The target is a DUF3572 family protein from Hyphomicrobiales.

Target sequence: MLKRRPEMPPAEAIGAKALSFLAGDMERLGRFLALSGLEPRTIRDAARDTSFLPAVLDYVLGDERLLFEFVEAEGLPPEAVSRARRELAPEQSSDD

Starting antibody Fv (heavy chain H: and light chain L:, each numbered sequentially): VH: QVQLVQSGAEVKKPGASVKVSCKASGYTFTRYNMHWVRQAPGQGLEWMGRINTRLGGTKYAPRLQDRVTMTRDTSTSTVYMELSSLRSEDTAVYYCARMPNRNFFLTNGKVYWGQGTTVTVSS VL: DVVMTQSPLSLPVTLGQPASISCKSSQSLLDSDGYTYLNWFQQRPGQSPRRLIYKVSNRSSGVPDRFSGSGSGTDFTLKISRVEAEDVGVYYCMQSTINTDTFGQGTRLEIK

Predicted structure:
Amino acid sequence: MLKRRPEMPPAEAIGAKALSFLAGDMERLGRFLALSGLEPRTIRDAARDTSFLPAVLDYVLGDERLLFEFVEAEGLPPEAVSRARRELAPEQSSDD
Amino acid sequence: QVQLVQSGAEVKKPGASVKVSCKASGYTFTRYNMHWVRQAPGQGLEWMGRINTRLGGTKYAPRLQDRVTMTRDTSTSTVYMELSSLRSEDTAVYYCARMPNRNFFLTNGKVYWGQGTTVTVSS
Amino acid sequence: DVVMTQSPLSLPVTLGQPASISCKSSQSLLDSDGYTYLNWFQQRPGQSPRRLIYKVSNRSSGVPDRFSGSGSGTDFTLKISRVEAEDVGVYYCMQSTINTDTFGQGTRLEIK
Repeated sequence: MLKRRPEMPPAEAIGAKALSFLAGDMERLGRFLALSGLEPRTIRDAARDTSFLPAVLDYVLGDERLLFEFVEAEGLPPEAVSRARRELAPEQSSDD
Repeated sequence: QVQLVQSGAEVKKPGASVKVSCKASGYTFTRYNMHWVRQAPGQGLEWMGRINTRLGGTKYAPRLQDRVTMTRDTSTSTVYMELSSLRSEDTAVYYCARMPNRNFFLTNGKVYWGQGTTVTVSS
Repeated sequence: DVVMTQSPLSLPVTLGQPASISCKSSQSLLDSDGYTYLNWFQQRPGQSPRRLIYKVSNRSSGVPDRFSGSGSGTDFTLKISRVEAEDVGVYYCMQSTINTDTFGQGTRLEIK
């Protein structure tokens, strides 16, 4: 039986894990860069700048298959990613 | 409550440039890409490109990529589309559009359009 | 460059009868993520376009169930089971790749 974590990781850690998940697979990384309109060399600089992490989480949240692959790989509930995103860059009061 | 409000109509001569603005409100500006689509009189829709509003990255239609530039200002929740070296065939209504994310899980299924900006290029 | 070709370009239909619009792409629209990003838009006279269908067959919010989409690969179809007067307008398919989007040339639906 898989052991459950008693508390969820900090939002920044979830963001960093999502970035590492994208960067660890050439296909995932290439898609992220193409859909974001970024050049390949910017990913390394982005890993140094925590302000980039909200964009990474928005990208993951916008792709249902990717989101489930990520949360399954990390042992996270799906709502953990949306909560981390909100904590890193709080939204305006209106909807999506 | 989502609104996209575009700048007013423009009349330009061939060879000039035009810059159209699109001010967004009613949602978190940096969570959604903004697209530009144009429609010449009596013609169909033509996708011009998109901008990632948080990161500023862009993708352009190949036909236009040497003449179009899209930018954004996150402090004013505004995107801009600039088209240079205008020709008469660039006469069109230009729309900004907020497209949903590509994935079904977060897709609300709705596209929000600006009111359109008429650009007339005449010699 | 992905080219989207619609047929017919003009579609006169009797009220209450079915309508069918074909859209063909110059290359497969099956993405490496397993989804097909093929959309259908409706533009009523004097209005902004609205999305009817996304990912081939999913109806957008508020779209009546008389609209349905189908297809795979390069061949896609929009069907209206019973045309109503409010359905007059131009219909566009649109593909989305990770790089670019492309509209078809449009199909004008008219009541005859």

All structures and binding effects described here are computed rather than measured, and may be mistaken.

The first candidate carries H:F105R in CDR-H3, where H:Phe105 rests against target Glu64. After this substitution, the binder is predicted to hold the target more tightly than the starting design does. H:Arg105 finds no stable partner, while H:Arg54 gains a salt bridge to target Glu91 and several CDR-H1 interactions lapse, so the contacts do not readily explain the gain. This candidate becomes the parent sequence.

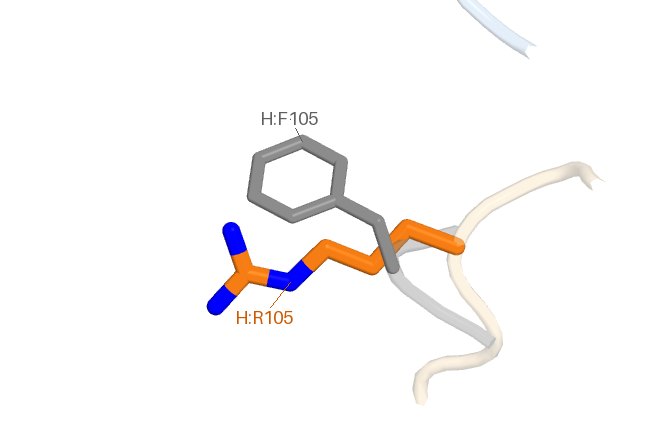
H:F105R, with the old side chain in gray and the new in orange; target residues, blue in other close-ups, are too distant to be drawn. In every panel, a dashed line is a polar contact in that particular model; the text follows the consensus of the predictions, so the two can differ.

H:R31K alters a CDR-H1 arginine lying near the like-charged target Arg85. Predicted binding holds steady relative to the parent sequence, which is retained. H:Lys31 only grazes target Asp95, and H:Arg105 gains a salt bridge to target Glu64. Conserving the positive charge may explain the tolerance.

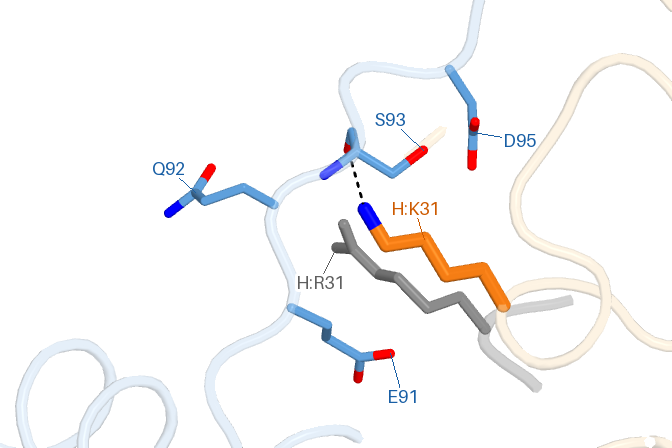
H:R31K with target Glu91, Gln92, Ser93 and Asp95.

H:T58L changes a CDR-H2 residue whose backbone hydrogen-bonds to that of target Gly37. The substitution impairs modelled binding and is dropped. The backbone bond survives, but H:Arg98 loses its salt bridge to target Asp96, and L:Ile98 separates from target Arg31 and Ala34. These losses may outweigh new packing by CDR-H3.

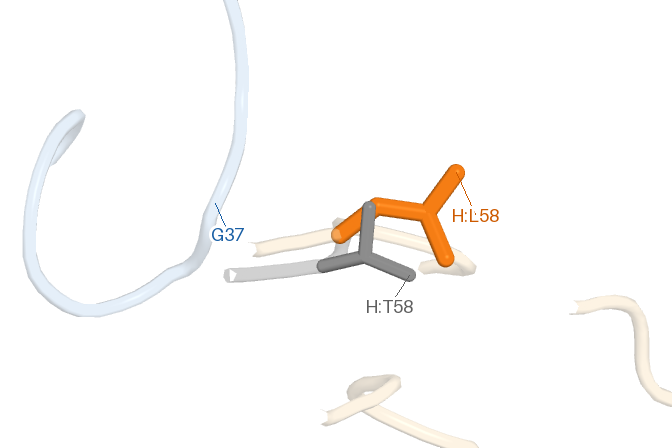
H:T58L with target Gly37.

L:N99D replaces a CDR-L3 asparagine in marginal contact with target Ala34. Benchmarked against the parent sequence, this candidate ranks far lower for predicted binding. No reliable bound arrangement emerges, so contacts cannot explain the result. Since aspartate resembles asparagine in size, the added charge or lost amide donor may be responsible.

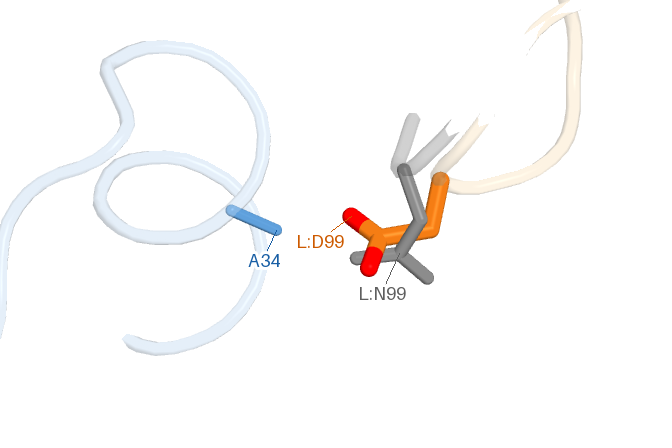
L:N99D with target Ala34.

H:T28P puts proline in CDR-H1, where the threonine lies against target Glu91. In the modelled complex, the candidate binds about as favorably as the parent sequence. H:Pro28 touches target Glu91, Gln92 and Ser94, but wider contact with this loop apparently brings no net benefit, and threonine stays.

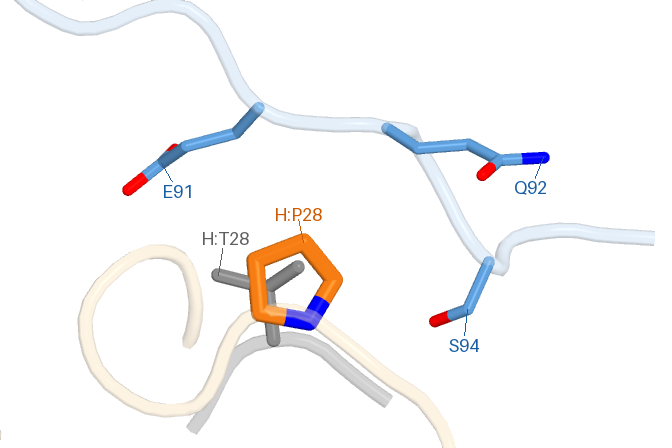
H:T28P with target Glu91, Gln92 and Ser94.

L:S32Q lengthens a CDR-L1 serine that hydrogen-bonds to target Arg31 and, through its backbone, to target Arg65. The resulting binder is expected to hold on about as tightly as the parent sequence, which remains unchanged. L:Gln32 merely brushes both arginines, suggesting that the serine's hydrogen bonds are dispensable.

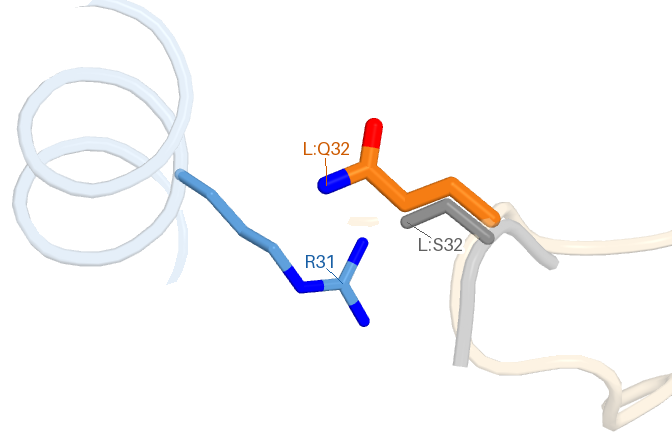
L:S32Q with target Arg31.

H:R102Q neutralizes a CDR-H3 arginine that contacts target Leu35 and sits close to the positive target Arg31. Computed binding improves over the parent sequence. H:Gln102 makes no persistent target contact, so relief of charge repulsion is a plausible cause, although H:Arg105 now approaches the same target arginine. The parent sequence becomes H:R102Q+H:F105R.

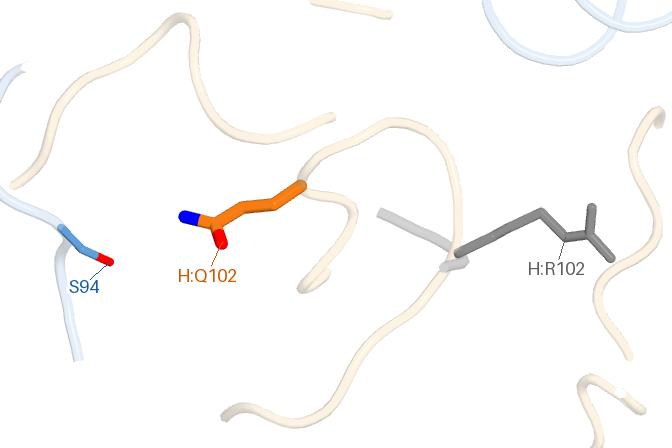
H:R102Q with target Ser94.

L:N99F places an aromatic ring where the asparagine skims target Ala34. This substitution severely impairs predicted binding, and the complex cannot be modelled with confidence. With both aspartate and phenylalanine disfavored, L:Asn99 may support the shape of CDR-L3, a role its slight target contact would not reveal.

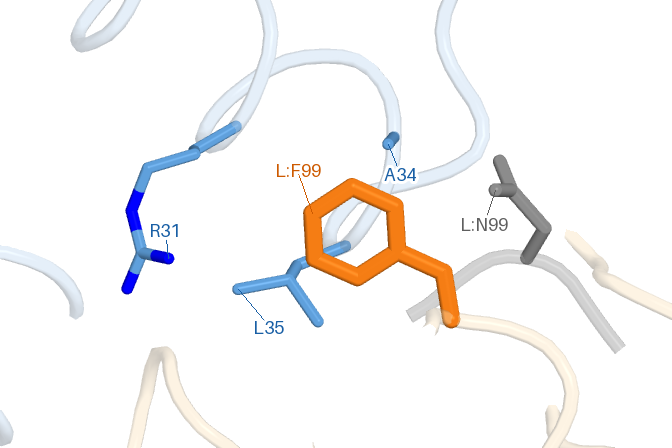
L:N99F with target Arg31, Ala34 and Leu35.

L:D33Y exchanges a CDR-L1 aspartate that forms a salt bridge with target Arg31. The candidate ranks far below the parent sequence for computed binding. L:Tyr33 lies against target Arg31 and Arg65, but neutral aromatic packing appears to be a poor replacement for the charge pair.

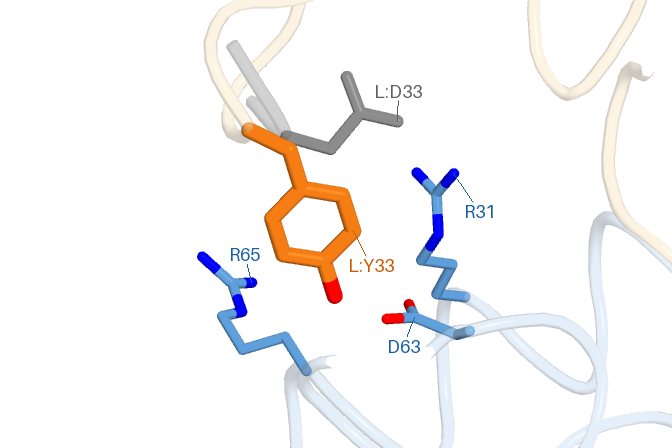
L:D33Y with target Arg31, Asp63 and Arg65.

L:D33W replaces the same partner of target Arg31 with tryptophan. In the calculations, this candidate binds far less favorably than the parent sequence. Its placement on the target is uncertain, but the result fits a need for negative charge here, poor tolerance of bulk, or both.

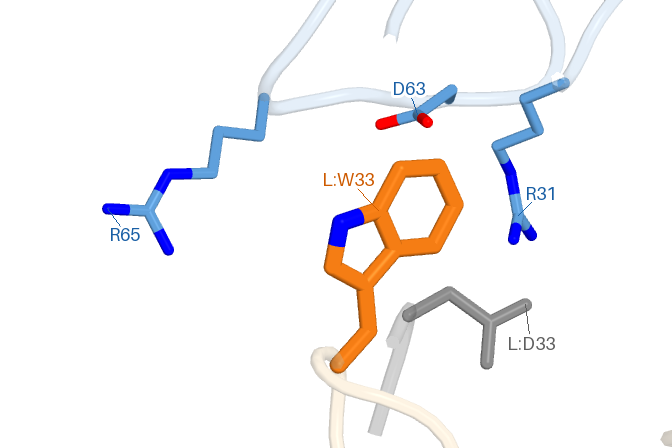
L:D33W with target Arg31, Asp63 and Arg65.

H:R98Y changes the arginine at the base of CDR-H3 that pairs with target Asp96. Afterward, the binder is predicted to hold the target far more loosely than the parent sequence does. No dependable complex is obtained. Tyrosine cannot form the salt bridge, which may help secure the target's acidic tail.

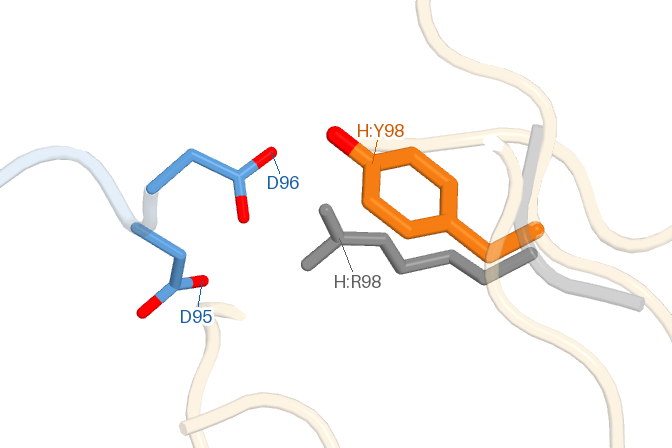
H:R98Y with target Asp95 and Asp96.

L:S32W introduces tryptophan where serine hydrogen-bonds to target Arg31. Modelled binding deteriorates sharply relative to the parent sequence. L:Trp32 leans on that arginine without the hydrogen bond. Because glutamine also gives up the bond and is tolerated, the bulky ring is the likelier cause.

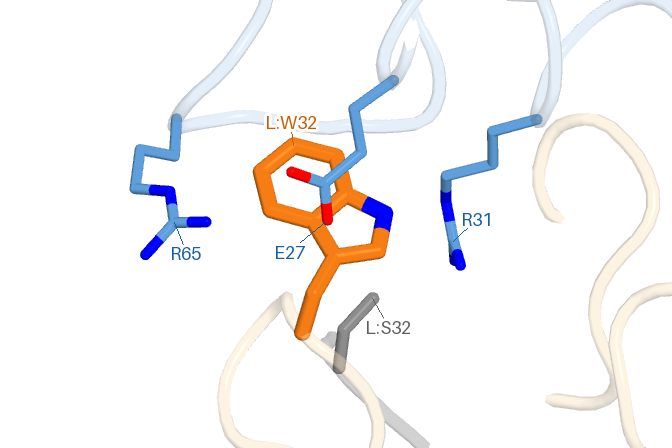
L:S32W with target Glu27, Arg31 and Arg65.

L:I98L shifts the branch point of a CDR-L3 side chain nestled against target Arg31, Ala34 and Leu35. The substitution greatly weakens predicted binding. L:Leu98 keeps no consistent target contact, suggesting that this helical surface selects for shape as well as hydrophobicity.

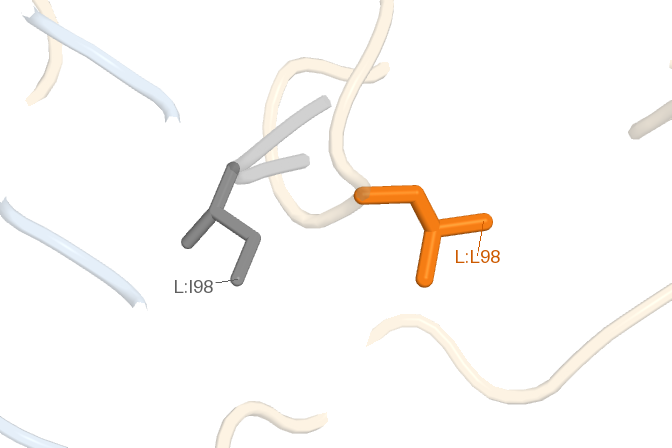
L:I98L, with no target residue near enough to be drawn.

H:F104L shrinks a CDR-H3 residue that packs against target Leu35, Ser36 and Tyr59. Compared with the parent sequence, the candidate ranks lower for expected binding. H:Leu104 still reaches target Leu35 and Tyr59 but loses Ser36, so the ring probably fills this space between helices more completely.

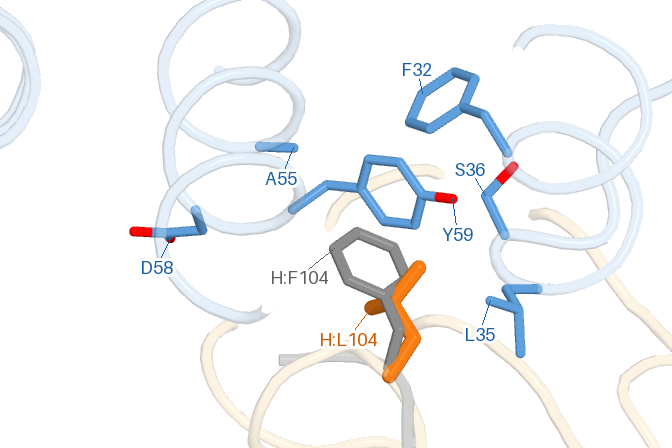
H:F104L with target Phe32, Leu35, Ser36, Ala55, Asp58 and Tyr59.

L:D31Q neutralizes the other CDR-L1 aspartate salt-bridged to target Arg31. In the modelled complex, binding is far less favorable than for the parent sequence. L:Gln31 scarcely reaches the arginine. Together with the substitutions at L:Asp33, this suggests that target Arg31 is best held by both carboxylates.

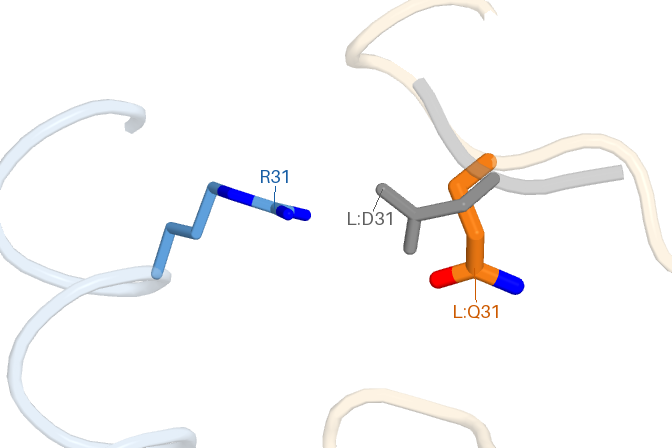
L:D31Q with target Arg31.

H:R54G removes a CDR-H2 side chain that contacts target Pro54 and Ala55 and pairs with target Asp58, while lying near the like-charged target Arg85. The binder is then predicted to hold on more tightly than the parent sequence. The H:Gly54 backbone hydrogen-bonds to target Ser51, H:Leu55 gains contact with target Phe32, and H:Arg31 packs against target Asp58. Closer seating and reduced repulsion may outweigh the lost salt bridge. The parent sequence becomes H:R54G+H:R102Q+H:F105R.

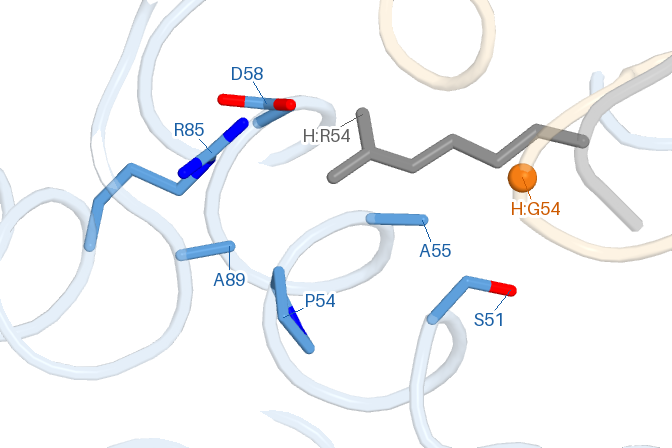
H:R54G with target Ser51, Pro54, Ala55, Asp58 and Arg85.

H:G54K adds a long, positive side chain where the glycine backbone bonds to target Ser51. Computed binding deteriorates relative to the parent sequence, and glycine is kept. H:Lys54 only skims target Ser51 and Gln92, the binder shifts, and CDR-H1 loses interactions with target Asp58 and Gln92. Like arginine, lysine may be too large or unfavorably charged for this site.

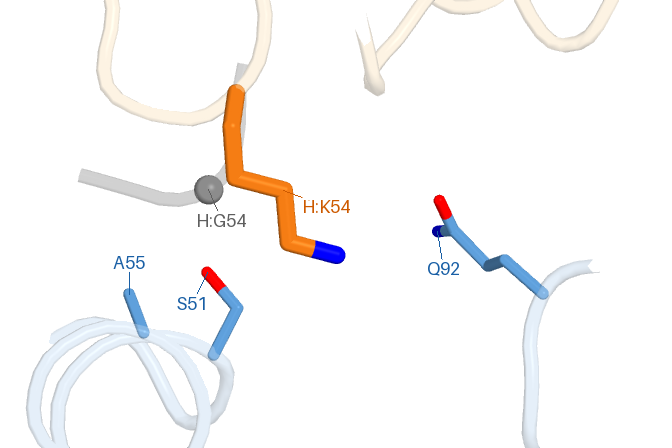
H:G54K with target Ser51, Ala55 and Gln92.

H:R31K recurs in the current parent sequence, where H:Arg31 packs and forms salt bridges with target Asp58 and Glu91, near target Arg85. The substitution leaves predicted binding essentially unmoved and is not adopted. H:Lys31 touches both acidic residues but forms a salt bridge only with Glu91, again suggesting that either positive side chain serves.

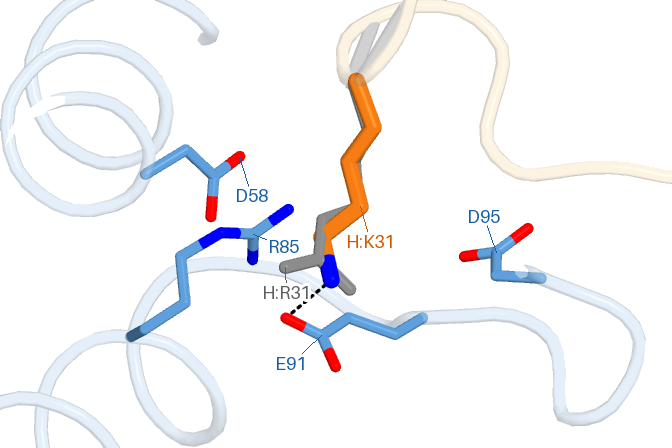
H:R31K with target Asp58, Arg85, Glu91 and Asp95.

The best design overall is H:R54G+H:R102Q+H:F105R. It is predicted to bind far better than the starting design, and its interface is modelled with confidence.

Final sequence: VH: QVQLVQSGAEVKKPGASVKVSCKASGYTFTRYNMHWVRQAPGQGLEWMGRINTGLGGTKYAPRLQDRVTMTRDTSTSTVYMELSSLRSEDTAVYYCARMPNQNFRLTNGKVYWGQGTTVTVSS VL: DVVMTQSPLSLPVTLGQPASISCKSSQSLLDSDGYTYLNWFQQRPGQSPRRLIYKVSNRSSGVPDRFSGSGSGTDFTLKISRVEAEDVGVYYCMQSTINTDTFGQGTRLEIK

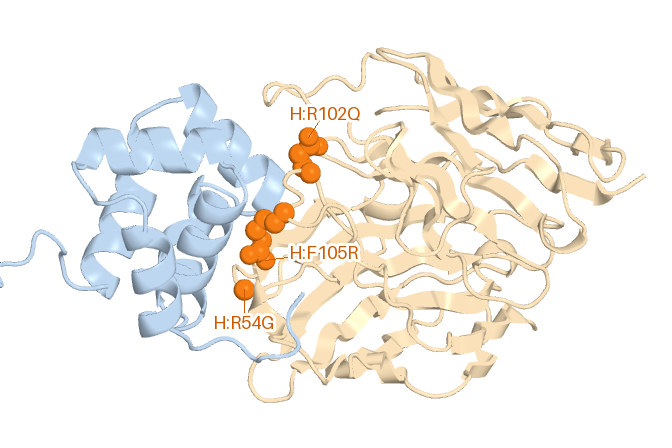
The final complex, with the target in pale blue, the binder in pale orange and the side chains that differ from the start as orange spheres.

The predictions favor a binder that meets target Arg31 with carboxylates at L:Asp31 and L:Asp33, and target Asp96 with the positive H:Arg98. The helical surface around target Ala34, Leu35 and Tyr59 prefers hydrophobic side chains of particular shape: the beta-branched L:Ile98 and the aromatic H:Phe104, although the latter is not among the final model's contacts. In CDR-H2, the minimal H:Gly54 is favored, apparently letting H:Leu55 settle against target Phe32, Leu38, Phe52 and Ala55. H:Arg31 faces target Asp58 and Glu91 and can be replaced by lysine.

The predictions argue against long, positive side chains at heavy-chain position 54, and prefer glutamine to arginine at heavy-chain position 102. This is no general rule against positive charge, since arginine outranks phenylalanine at heavy-chain position 105. They also disfavor large aromatics in place of L:Ser32 or L:Asp33, leucine in place of H:Thr58, and acidic or aromatic replacements for L:Asn99, despite its minimal contact with the target.